A helical leucine lay at the centre of the binding site on the ribosomal subunit interface protein from Candidatus Komeilibacteria, ringed by aromatic side chains of a 76-residue minibinder. All structures and binding effects described here were computed, not measured.

Target sequence: MEYQVYSKNVFVTDSLSEYLRMKMAHIDKLSVNPIACRVDVSRDAHHRKGEVFRIEINMTVPNRLLRIVEVQSDMRAAIDIATDKLLEQLKKYKSKAIDLRRGFSRLFKRQRRNSR

Starting binder sequence: SAEERFRELLDEYEAAADEAERGVHSPDAARVNGRAYARYLETSEYLTAHPELAGMVERFSRLFDRQHRLFAEALQ

In silico complex, binder last:
Amino acid sequence: MEYQVYSKNVFVTDSLSEYLRMKMAHIDKLSVNPIACRVDVSRDAHHRKGEVFRIEINMTVPNRLLRIVEVQSDMRAAIDIATDKLLEQLKKYKSKAIDLRRGFSRLFKRQRRNSR
Amino acid sequence: SAEERFRELLDEYEAAADEAERGVHSPDAARVNGRAYARYLETSEYLTAHPELAGMVERFSRLFDRQHRLFAEALQ
């Protein structure tokens, strides 16, 4: 899956990029069809400690725009939580799409019986 | 344009959903919901082919959620 990473006040090391890629790989296994995915990482410029690391993931699949925002005291923790939430939202999206396909099948079969 | 065609697809999907809602417990429920499902598939395929429309999916998302509810109701 392709996505673009943007940063503000934080240096995205190769190690951090690889960590993000590893976590996002779980989403590839869902076989969703993402149209676009943008990841924004940032650090609060006005505080040295605390929950200063922010990640925002904006992913579009054909009939859903998914936006996750997390703020944590550690960037890897922010990535973990954000990607876990994205995965859960995508599972719900996929489940609803499967329900629709199966519901159509069931209605079509019922119609054939009832029309006789 | 791609944007204009997408709006036409959404108009057709909404019209099919309107018809499905009017007939949710009628003998025609499978036919009208099947038409709405076909519009869902057609619209989904169009977006896959036109990623520049990624910022414009809110209406499609609302229609998808509506159709999901209509199918659930029709199966009861």

That leucine, target L100, initially met binder Y37 and Y40 from helix 2 and F64, Q67 and F71 from helix 3. The site ran along the target helix from K96 to Q111 and took in the P62–N63 loop and neighbouring strands. Each design was made from the best binder so far, termed the baseline.

Compared with the starting binder, the design carrying P51→Y + S61→Y + F64→T showed a large loss of predicted affinity. No reliable pose emerged. Loop residue P51 had only grazed the target, but S61 had hydrogen-bonded to target N63 and R64, and F64 had bridged the target's loop and helix, a span probably beyond threonine.

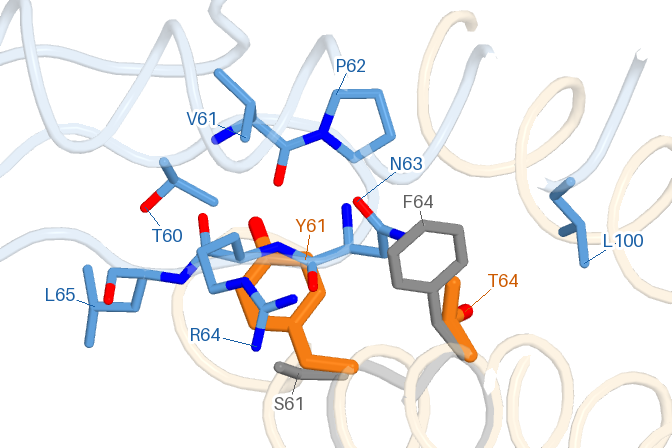
S61→Y + F64→T on the earlier pose, with old side chains gray, new ones orange and target residues, including N63, R64 and L100, blue. Only one of the repeated predictions is pictured each time, with dashes for its possible hydrogen bonds; the description keeps to bonds found in a majority of the models.

As modelled, A54→V + L75→H was a major loss for binding. The complex could not be placed with confidence. Valine may have crowded the binder loop against target I35 and T60, or polar histidine may have suited target R106 and L107 less than leucine had.

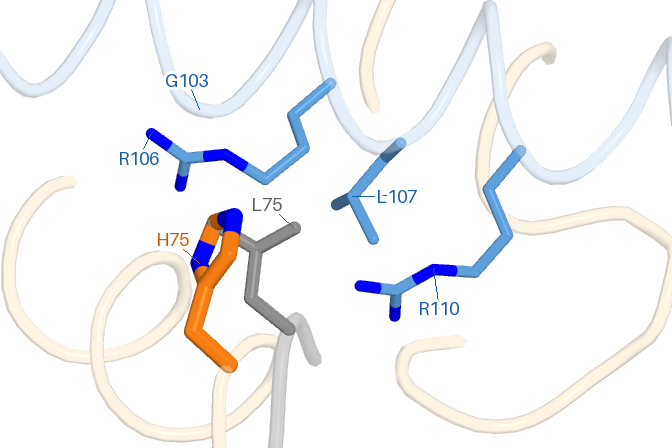
L75→H with target G103, R106, L107 and R110.

T48→V + H68→Y rendered the binder more potent in predicted binding and became the baseline. Y68 kept the histidine's contact with target K96 and added packing and a hydrogen bond to D99, while V48 in helix 2 only brushed the target. Tyrosine's longer reach plausibly outweighed losses that included the salt bridge from binder D65 to target K96, although neither substitution was tested alone.

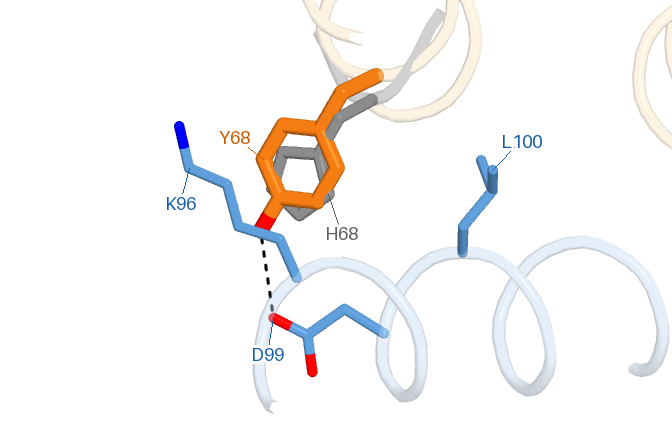
H68→Y with target K96, D99 and L100.

Against the baseline, the binder carrying P27→K + F60→L + F71→Y showed a steep drop in computed affinity. L60 lost target P62, and Y71 exchanged target F104 and L107 for D99, hydrogen-bonding to its backbone. Both changes suggested poorer nonpolar packing, while loop residue K27 stayed peripheral.

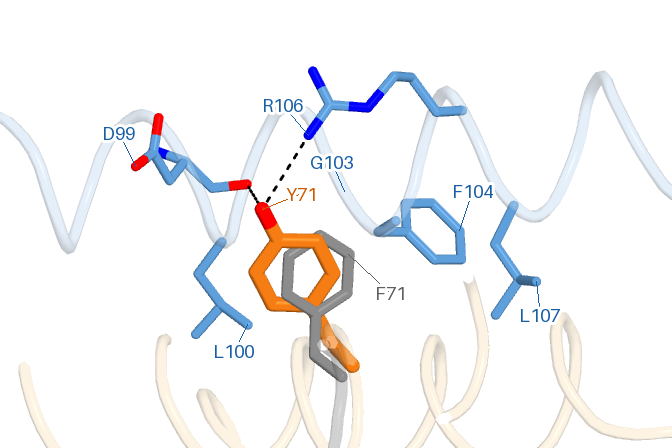
F71→Y with target D99, L100, G103, F104 and L107.

By prediction, F64→I + Q67→I was a severe setback for binding. No dependable pose was found. Both original helix 3 residues had rested on target L100, and short, branched isoleucines may have been unable to reproduce that fit.

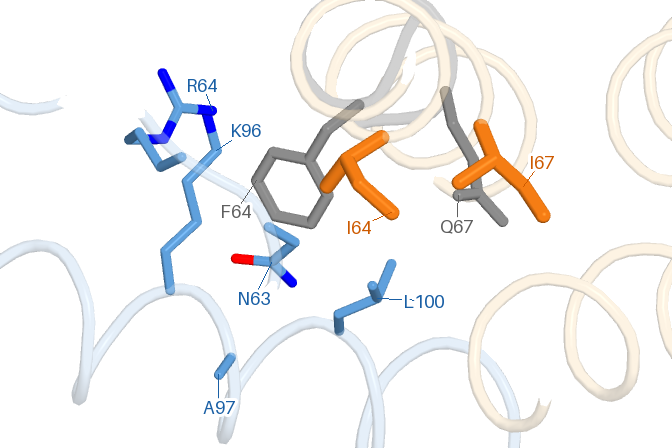
F64→I + Q67→I with target N63, K96 and L100.

R31→Y + N33→W weakened modelled binding. In helix 2, position 31 still skimmed target Q111 and position 33 still met L107, so the large rings found no new partners. Binder A30 shifted from target L107 to F108 and gained a hydrogen bond to Q111, which did not clearly explain the decline.

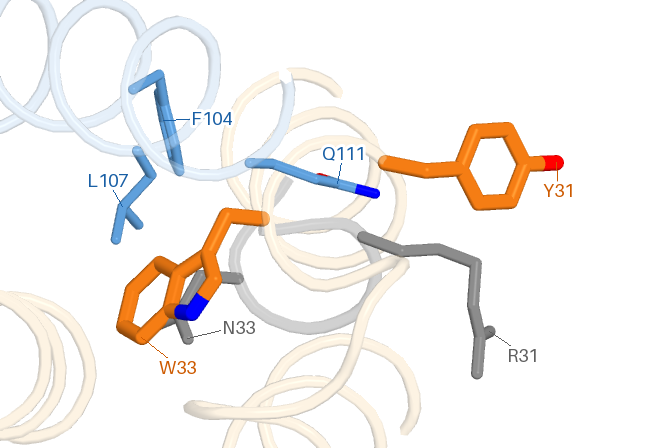
N33→W + R31→Y with target F104, L107 and Q111.

Relative to the baseline, the design with L47→Y + F60→Y + F64→W had far lower predicted affinity. Its pose was uncertain. All of the original residues had fitted around the target's P62–N63 loop, where larger, more polar rings may have lacked room.

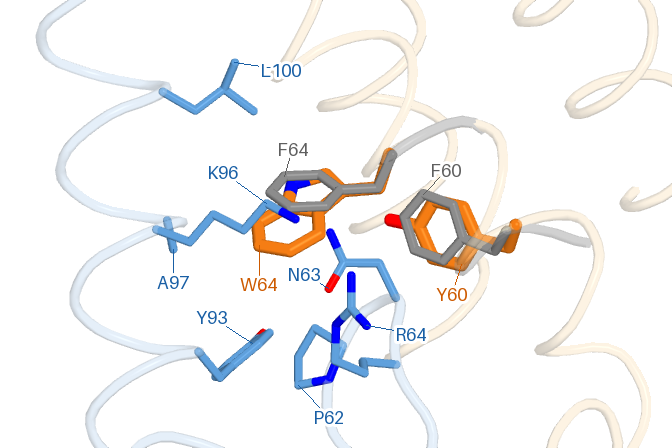
F64→W + F60→Y with target P62, N63, K96 and L100.

In the calculations, T43→V + L47→M was a gain for binding, and both helix 2 substitutions were carried forward. M47 kept target I35 but released P62, and binder V57 gained target N63 and R64. Position 43 had no persistent contact before or after. Flexible methionine may have let helix 3 settle closer, but its contribution was not isolated.

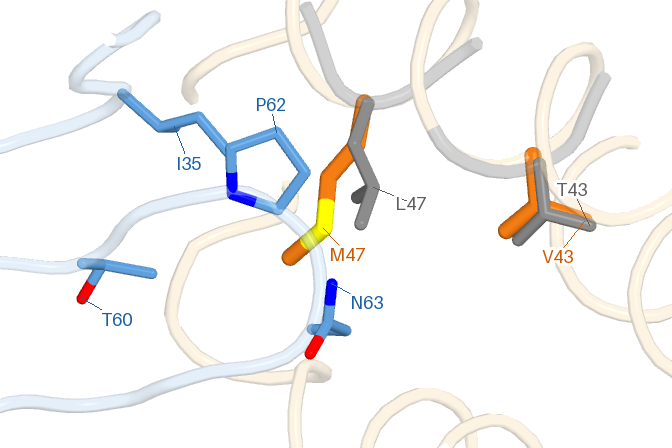
L47→M + T43→V with target I35, T60, P62 and N63.

V57→E + S61→H + A74→V left the binder less potent in predicted binding. H61 lost serine's hydrogen bonds to target N63 and R64, E57 traded target T60 for L65, and binder D65 lost its salt bridge to R64. Disruption of this polar network apparently outweighed additions such as V74 lying against target L107.

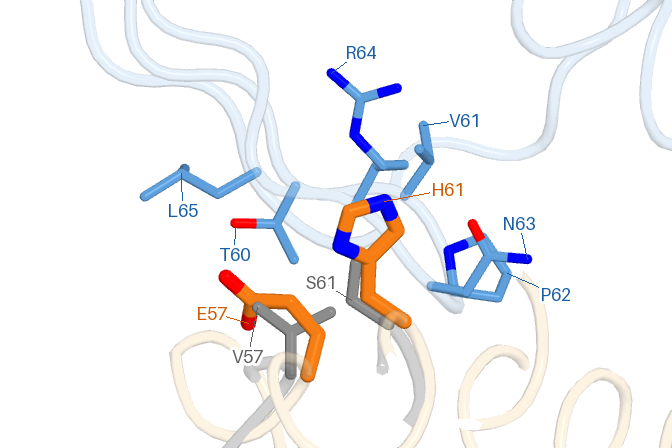
V57→E + S61→H with target T60, N63, R64 and L65.

Compared with the baseline, the binder bearing A30→V + F60→N + S61→L showed reduced computed affinity. V30 kept alanine's partners, but the small, polar N60 no longer held target P62 and N63. L61 gave up serine's hydrogen bonds, and its new packing and backbone bond to target L65 seemingly did not compensate.

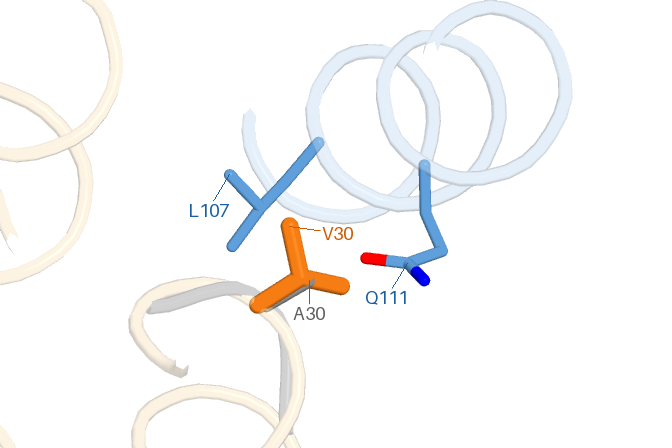
A30→V with target L107 and Q111, the old binder laid onto the new pose.

On the modelled evidence, A29→G + F71→Y was a loss for binding. Y71 left target L100 while picking up D99 and L107, again suggesting that the hydroxyl drew the ring toward the aspartate. Glycine may also have loosened helix 2, where neighbouring A30 lost target L107.

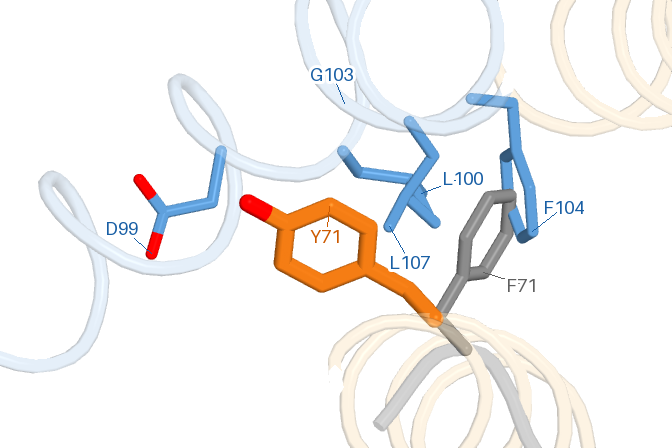
F71→Y with target D99, L100, G103, F104 and L107.

N33→Q + Y40→F made the binder weaker in prediction. Q33 still lay against target L107, whereas F40, lacking tyrosine's hydroxyl, switched from target L100 to N63. Thinner coverage of the central leucine was a possible cause.

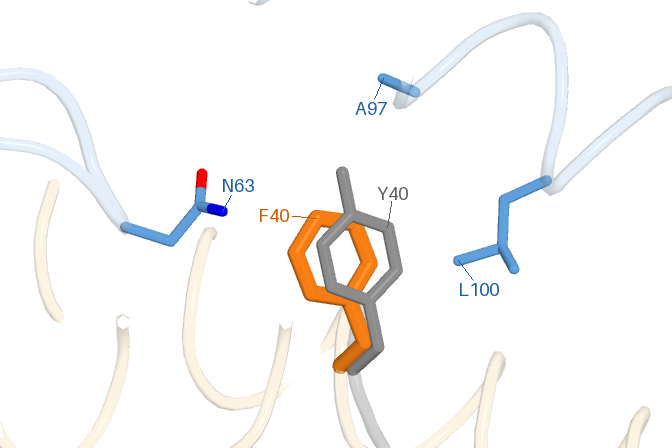
Y40→F with target N63, A97 and L100.

Set against the baseline, the design carrying S44→F + F64→L showed a fall in expected affinity. F44 in helix 2 gained packing against target P62, but L64 kept only N63, losing K96 and L100. Binder Y68 also lost target D99. Leucine appeared too short to link the target's loop and helix.

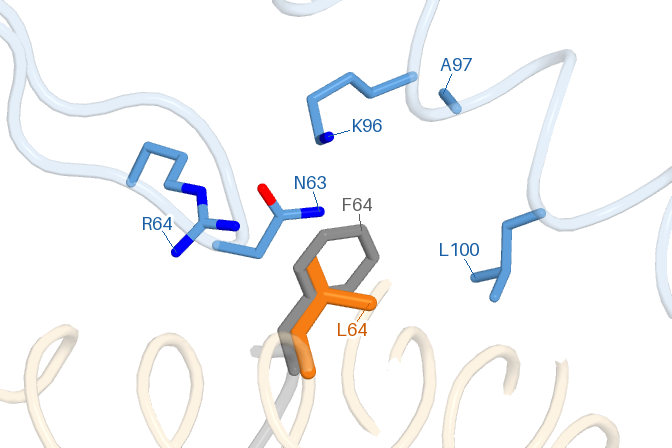
F64→L with target N63, K96 and L100.

As computed, A30→P + F64→L + L75→M was a heavy loss for binding. L64 again reached only target N63, and binder Y68 again parted from target D99. P30 exchanged target L107 for F108 and may have distorted helix 2, while M75 exchanged target G103 for side-chain packing on R110. Either could have deepened the loss.

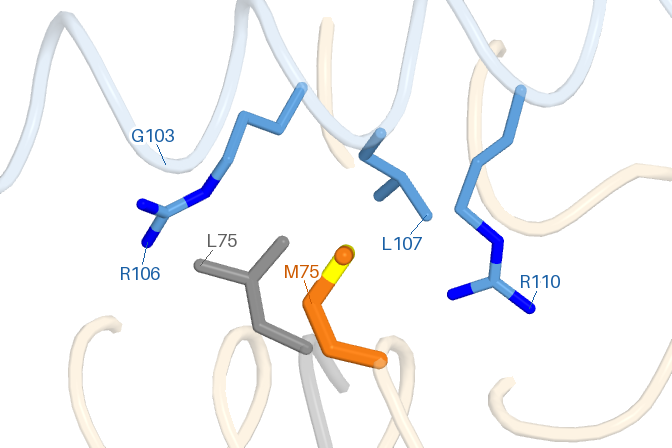
L75→M with target G103, R106, L107 and R110.

F64→T + L75→T rendered the binder far less potent in modelled binding. T64 lost target K96 and L100, and T75 retained only target R106. Binder Q67 also came away from L100. Small, polar threonines probably removed hydrophobic anchoring from both the middle and the end of helix 3.

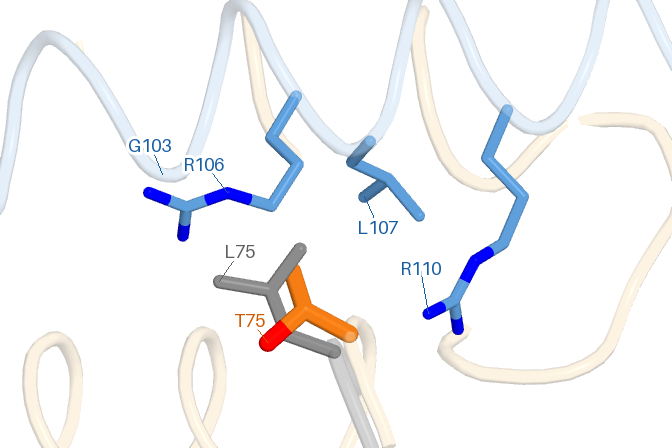
L75→T with target G103, R106, L107 and R110.

In comparison with the baseline, the binder with G34→T + S61→D + F71→M had lower predicted affinity. D61 formed a salt bridge with target R64, M71 kept phenylalanine's partners and added target L107, and T34 merely grazed target F104. Binder V57 lost target T60, but the contacts offered no clear explanation.

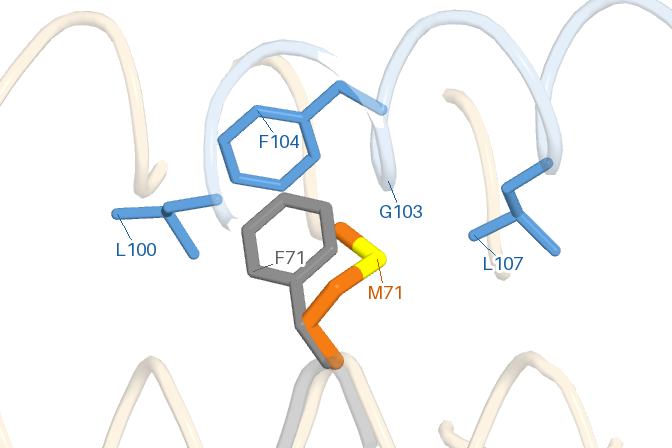
F71→M with target L100, G103, F104 and L107.

By prediction, A17→L + A38→R + F71→M was a gain for binding, and this design became the baseline. M71 covered target L100, G103 and F104 as phenylalanine had, and neither L17 in helix 1 nor R38 in helix 2 made lasting target contact. Because M71 had also appeared in a losing design, the accompanying substitutions probably mattered, perhaps here by stabilising the binder's fold.

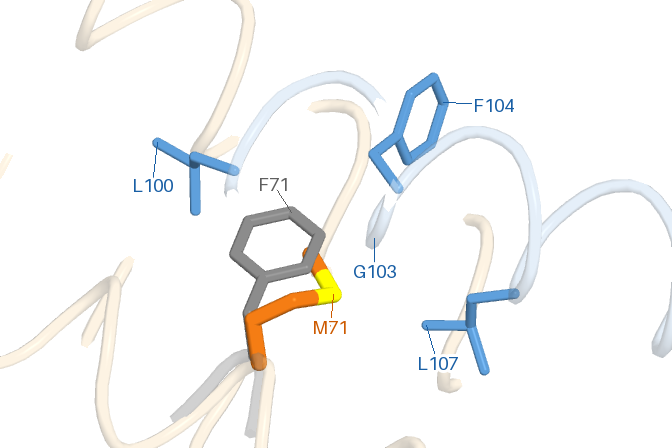
F71→M with target L100, G103, F104 and L107.

G34→L + F60→T made computed binding much weaker. L34 reached target F104 and F108, but nearby binder A30, N33 and Y37 lost target Q111, L107 and R101 respectively, as though the added bulk had shifted helix 2. T60 lost target P62, as leucine and asparagine had at this position.

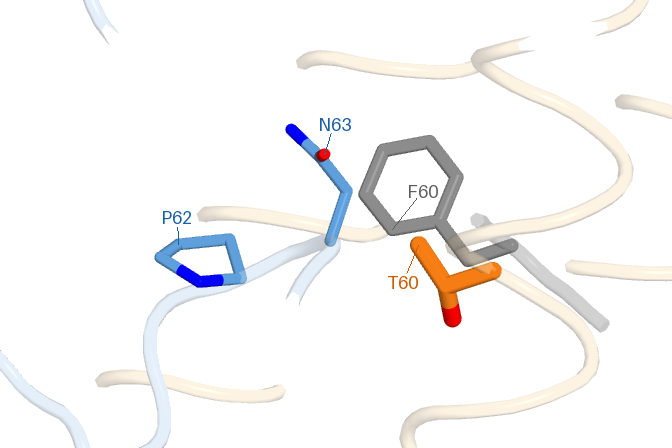
F60→T with target P62 and N63.

The best design overall carried A17→L + A38→R + T43→V + L47→M + T48→V + H68→Y + F71→M. It was predicted to bind far better than the starting binder, with a confidently modelled interface.

Final binder sequence: SAEERFRELLDEYEAALDEAERGVHSPDAARVNGRAYRRYLEVSEYMVAHPELAGMVERFSRLFDRQYRLMAEALQ

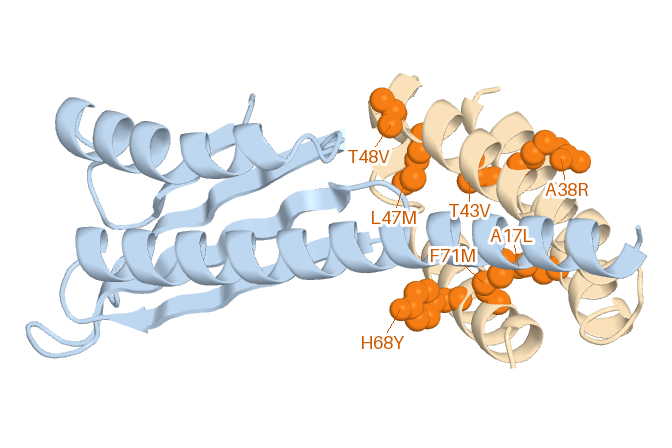
The final complex, with the target pale blue, the binder pale orange and side chains that differ from the start as orange spheres.

The predictions favored a binder whose helix 3 joined the target's P62–N63 loop to the nonpolar strip of L100, G103, F104 and L107. Phenylalanine suited binder position 60, against target P62, and position 64, reaching from N63 to L100. Methionine or phenylalanine at binder 71 and leucine at 75 covered the strip. The favored polar contacts were binder S61 to target N63 and R64, binder D65 to R64, and binder Y68 to target D99. Helix 2 supported these with small residues at 30 and 34, asparagine at 33, tyrosines at 37 and 40, and nonpolar M47 and V48.

The predictions disfavored every design that replaced binder F60, S61, F64 or L75, put tyrosine at 71, or added bulk at 30, 33 or 34. Since substitutions always came in groups, these preferences remained inferences from recurring patterns.